# Nanobody variants against corrinoid adenosyltransferase MMAB

Target, corrinoid adenosyltransferase MMAB: MGHGFSSTFTGERRSKDDQVFEALGTTDELSSAIGLASELSSESGHIFAEQLHKVQCMLQDVGANIATPISSAREAHLKRTSFTEKPVLELEQWIDKYTEQLPPLTAFILPSGGKSSAALHFSRAVCRRAERCVVPIVQAGEADPNVAKYLNRLSDYLFVLARYAAMKEGKEEKIYTRSEP

Starting nanobody, numbered sequentially along the chain: EVQLVESGGGLVQPGGSLRLSCAASGFLFDVYNMSWVRQAPGKGLEWIGRIISTSRTHYNPSLKSLVTISRDNSKNTLYLQMNSLRAEDTATYYCAKDGGYYGPGELAIAALDYWGQGTTVTVSS

Every structure and binding outcome described here is computationally predicted, not measured.

## Y32I and Y102F

The binder's Y32, in CDR1, grazes the target's E131, V135 and N152, while Y102, in CDR3, rests against target F108. Replacing both is computed to be unfavorable, and the starting design remains the incumbent. The variant has no reliable pose, so its contacts cannot show which change matters.

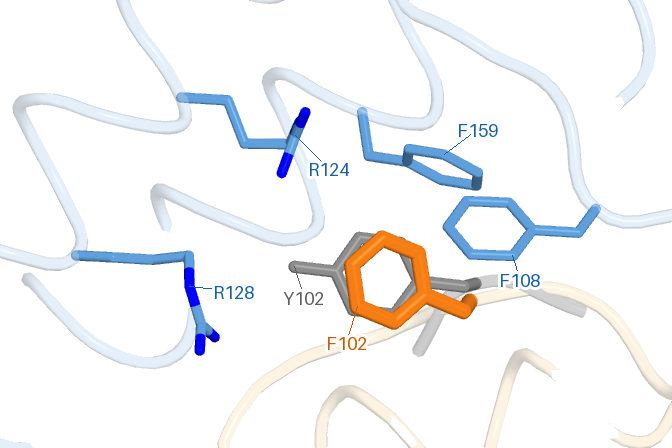
Y102F near target F108, R124, R128 and F159, with the old side chain in gray, the new in orange and target residues in blue. Throughout, dashed lines are the polar contacts of just the one model drawn; a bond that most other predictions lack is treated as absent in the text.

## T54D

In the binder's CDR2, T54 lies against L89 and E92 on a target helix. Aspartate here is computed to be strongly unfavorable. No dependable pose emerges, but repulsion between the new carboxylate and target E92 is a plausible cause.

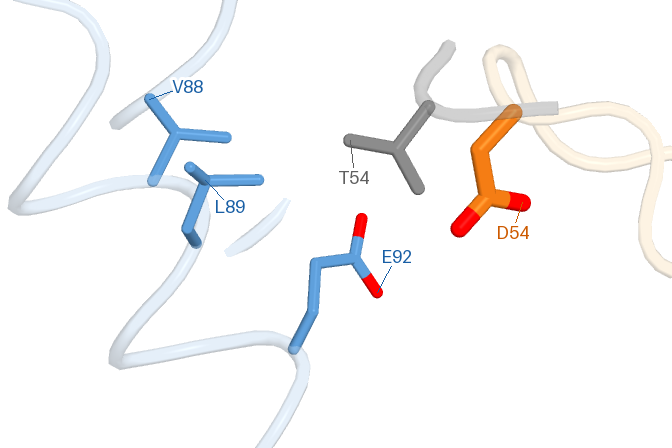
T54D beside target V88, L89 and E92.

## L28M, S53T and T54N

The binder's L28, in CDR1, covers target V135, V138 and Q139. In CDR2, S53 brushes target R153 and T54 meets target L89 and E92. Together the three changes are computed to be highly unfavorable. The variant cannot be placed with confidence, and no single change can be blamed.

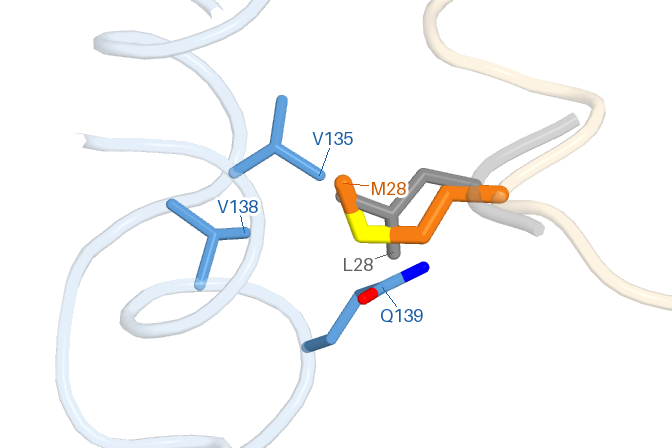
L28M with target V135, V138 and Q139.

## I52T

The binder's I52 sets a CDR2 hydrocarbon side chain against two charged target residues, E92 and R153. The change to threonine is computed to be favorable, and this variant becomes the incumbent.

T52 hydrogen-bonds to target E92, as does the neighboring T54, and binder R56 now leans on the same glutamate. Threonine keeps the branched shape while adding a hydroxyl, which probably suits a carboxylate better than an entirely nonpolar neighbor does.

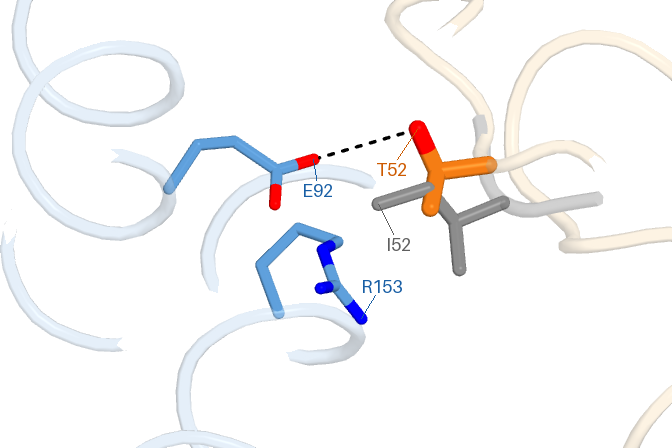
I52T with target E92 and R153.

## L28F

This change puts an aromatic ring where the binder's L28 meets the helical patch of target V135, V138 and Q139. It is computed to be unfavorable by a wide margin. Without a trustworthy pose the reason is uncertain, though the patch may fit leucine's shape too closely to accept a rigid ring.

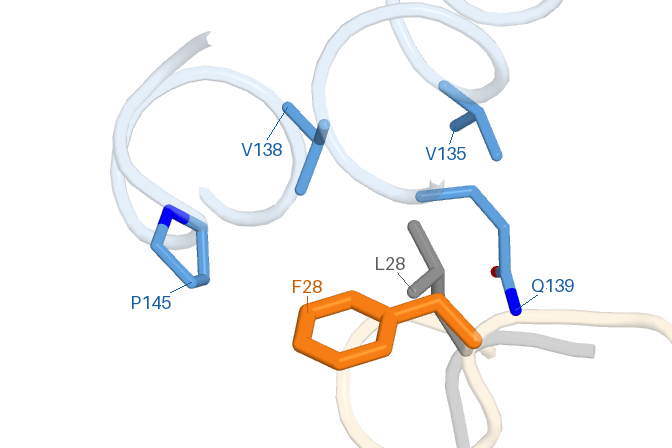
L28F near target V135, V138, Q139 and P145.

## R56Q, P104F and L107T

The binder's R56, in CDR2, touches target E92 and forms a salt bridge with D96. In CDR3, P104 touches target L105, and L107 lies along the target loop at L105, A107 and F108. The combination is computed to be favorable, and all three changes pass into the incumbent.

Q56 keeps the E92 contact but loses the salt bridge, while binder H58 gains a hydrogen bond to target D96. F104 meets target T99. T107 hydrogen-bonds to the backbone of target L105 and contacts T106, A107 and F108. A small hydroxyl-bearing residue may suit this loop's available backbone, although this variant alone cannot divide the credit.

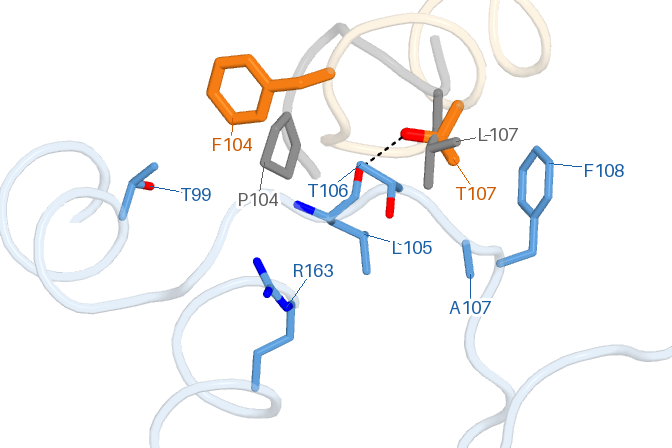
L107T and P104F with target T99, L105, T106, A107 and F108.

## L28V, Y32F and T107S

In the incumbent, L28 touches target V138 and Q139, Y32 hydrogen-bonds to target E131, and T107 holds the target loop from L105 to F108. Trimming all three is computed to be strongly unfavorable.

V28 retains only Q139, F32 trades its hydrogen bond for contact with target V135, and S107 retains only F108. Binder Y101 also loses its hydrogen bond to the backbone of target I109. The cost may be spread across these losses.

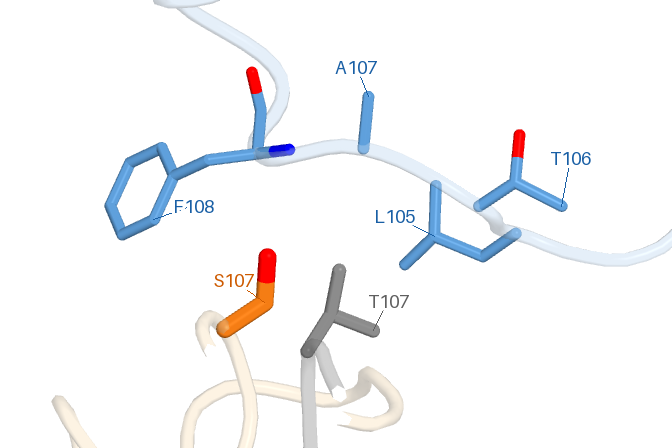
T107S along target L105, T106, A107 and F108.

## L28I

The binder's L28, against target V138 and Q139, is exchanged for its isomer. The result is computed to be highly unfavorable.

I28 touches the same two residues, so the local contacts do not explain the outcome. Elsewhere, binder D30 leaves target K149, and binder Y101 loses its hold on target L105 and I109. Branching nearer the backbone may shift how the nanobody sits.

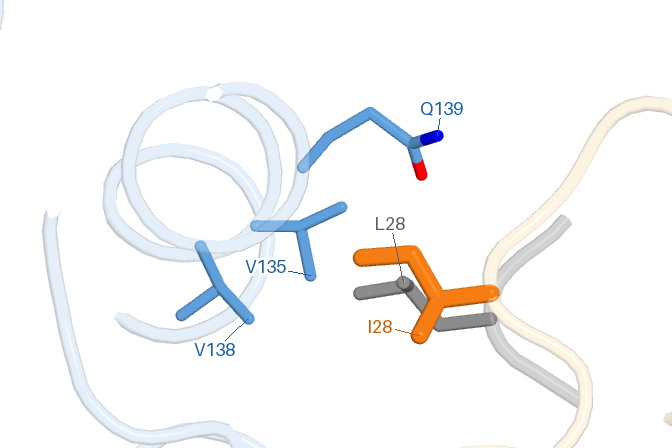
L28I beside target V135, V138 and Q139.

## Q56R

The binder's Q56 rests on target E92, and this change returns it to arginine. The reversal is computed to be favorable and is carried forward.

R56 keeps the E92 contact and restores the salt bridge with target D96, the likely source of the gain. This suggests that the earlier triple change owes its advantage to P104F, L107T or both.

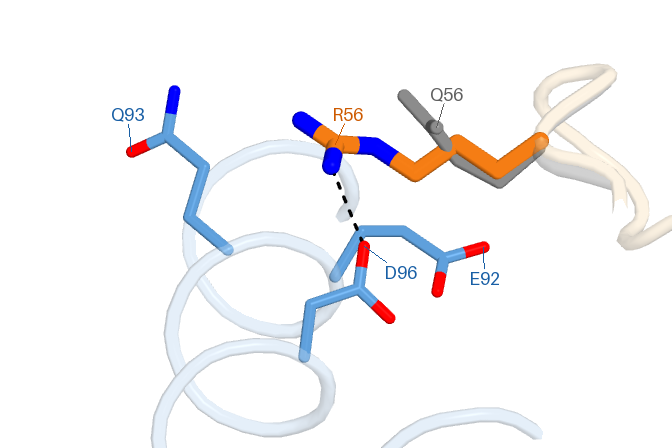
Q56R with target E92, Q93 and D96.

## T107L

The binder's T107 hydrogen-bonds to the backbone of target L105 and lies against T106, A107 and F108. Going back to leucine is computed to be strongly unfavorable, so threonine stays.

L107 touches only target F108, and the binder's Y101 and Y102 lose contact with target F159 and I95, respectively. This variant isolates the value of threonine, whose compact shape and hydroxyl probably help seat CDR3 as a whole.

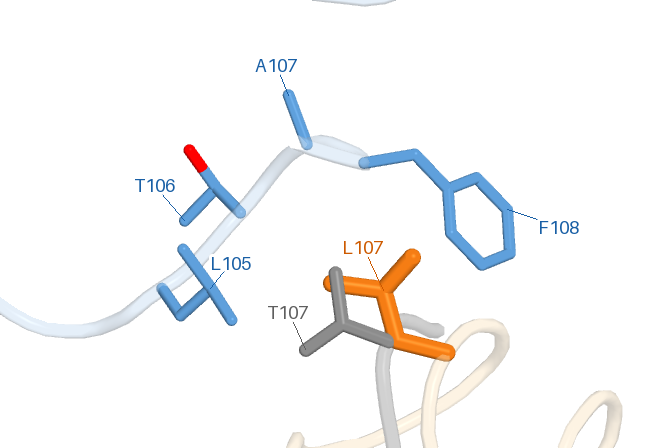
T107L near target L105, T106, A107 and F108.

## V31I

In CDR1, the binder's V31 sits against A148, K149 and N152 on a target helix. Isoleucine is computed to be roughly neutral, and the incumbent keeps valine. I31 retains A148 and K149 but not N152, while binder S53 picks up target K149, so small gains and losses may cancel.

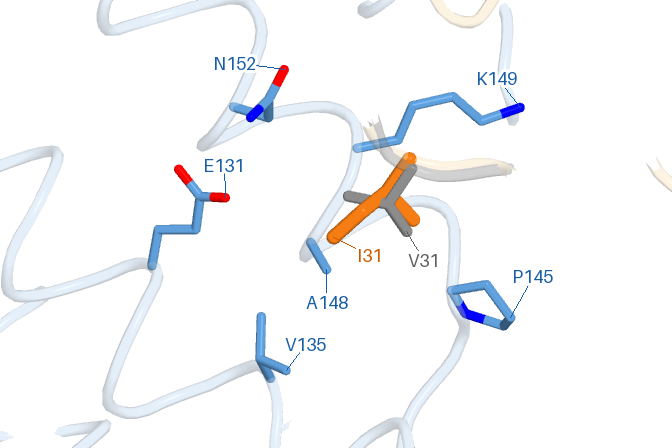
V31I with target P145, A148, K149 and N152.

## V31W

Tryptophan now replaces the same binder valine against target A148, K149 and N152. This change is computed to be very unfavorable. No reliable pose results; the site probably has room for an extra carbon but not for an indole ring.

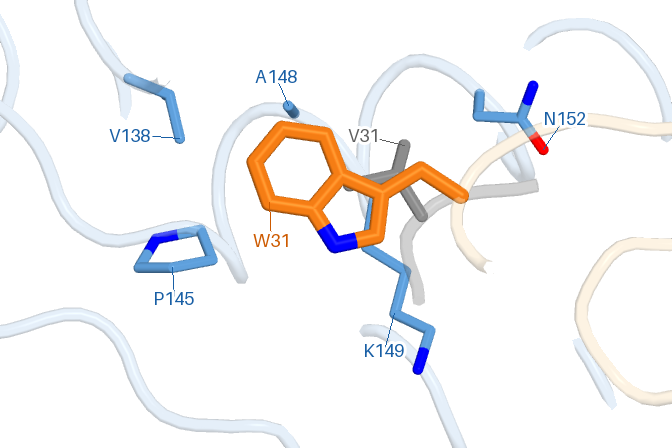
V31W near target V138, P145, A148, K149 and N152.

## D30E and A110R

The binder's D30, in CDR1, touches target K149, and A110, in CDR3, touches target F108. Lengthening both is computed to be favorable, giving a new incumbent.

E30 forms a salt bridge with K149 and reaches target P145, while R110 lies against target Y176. Glutamate's extra methylene plausibly brings its charge within range of the lysine, but neither change is tested alone.

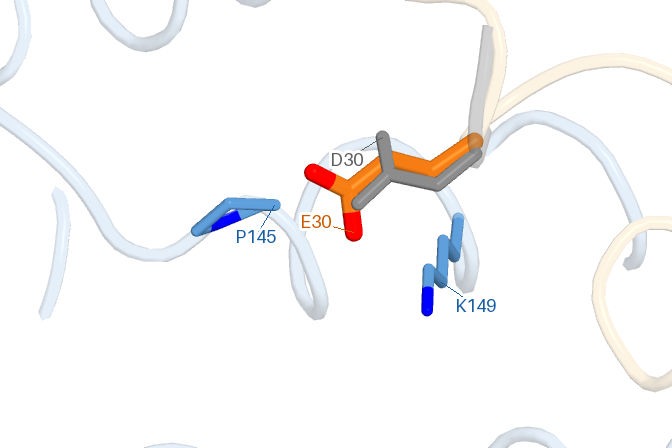
D30E with target P145 and K149.

## R56S, T107Q and R110G

The incumbent's R56 pairs with target D96 and touches E92 and Q93. Its T107 now contacts only target A107, and its R110 meets target Y176. Changing all three is computed to be unfavorable.

S56 scarcely reaches D96, Q107 shifts to target T106, and G110 has no lasting target contact. Losing the salt bridge probably contributes, consistent with Q56R, though the other changes may share the cost.

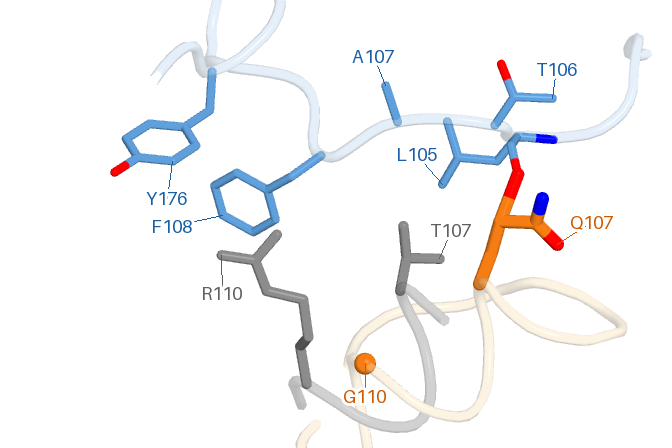
T107Q and R110G near target T106, A107, F108 and Y176.

## T52N and T54S

Both binder threonines hydrogen-bond to target E92. T52 also touches target R153, and T54 fits against target E85, L89 and E92. The pair of changes is computed to be strongly unfavorable.

Both new residues still hydrogen-bond to E92, but the contacts with R153, E85 and L89 disappear, and binder Y101 and Y102 lose contacts too. The hydrogen bonds appear insufficient without the packing that threonine supplies.

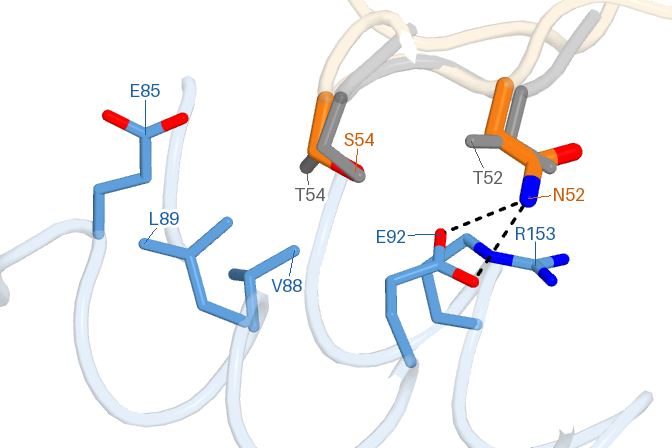
T52N and T54S with target E85, V88, L89, E92 and R153.

## Y32D

The incumbent's Y32 makes only glancing contact with target E131, V135 and N152. Aspartate in its place is computed to be unfavorable.

D32 gains a hydrogen bond to N152 but sits close to the negative charge of E131, and binder E30 loses its salt bridge with target K149. Repulsion may displace CDR1 enough to outweigh the new bond.

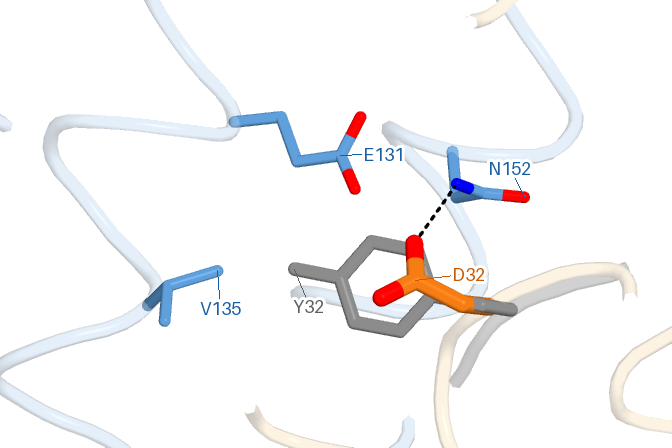
Y32D beside target E131, V135 and N152.

## G99S

In CDR3, the binder's G99 hydrogen-bonds through its backbone to target R128. Adding a serine side chain is computed to be unfavorable, and the incumbent stands.

The R128 bond survives, but binder Y101 loses its bond to the backbone of target I109, and binder R56 leaves target Q93. Glycine may permit a loop conformation that serine strains.

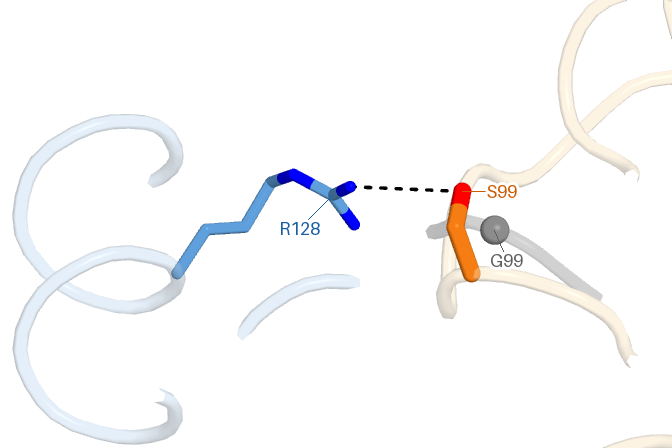
G99S with target R128.

## The design with D30E, I52T, P104F, L107T and A110R

The best design overall carries these five changes and is computed to be far more favorable than the start, with a confidently predicted interface.

Final sequence: EVQLVESGGGLVQPGGSLRLSCAASGFLFEVYNMSWVRQAPGKGLEWIGRITSTSRTHYNPSLKSLVTISRDNSKNTLYLQMNSLRAEDTATYYCAKDGGYYGFGETAIRALDYWGQGTTVTVSS

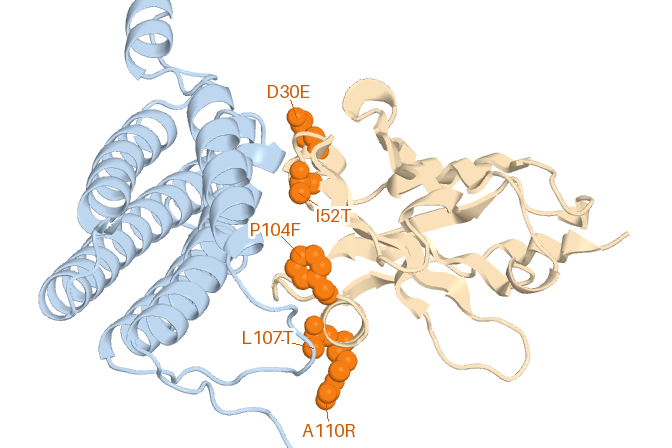
The whole final complex, with the target in pale blue, the binder in pale orange and side chains that differ from the start as orange spheres.

## What the predictions favor against MMAB

Along the acidic target helix bearing E92 and D96, the predictions favor threonines at binder positions 52 and 54, combining hydrogen bonding with packing. They also favor arginine at 56, which pairs with D96 alongside a hydrogen bond from binder H58.

In CDR3, they favor glycine at 99 and threonine at 107 beside the target loop. The binder's Y101 and Y102 cover a largely hydrophobic surface formed by target I95, F108, F159 and V160. Binder F104 and R110 belong to favorable combinations, but their separate value is unresolved.

In CDR1, the predictions favor leucine at 28, valine or isoleucine at 31, and tyrosine at 32. Glutamate at 30 pairs with target K149, though its effect is never isolated.

They weigh against acidic residues at binder positions 32 and 54, which face target glutamates, and against aromatic bulk at 28 and 31. Even conservative changes deserve caution: L28I and G99S keep their local contacts, yet both are computed to be unfavorable and lose contacts elsewhere in the interface.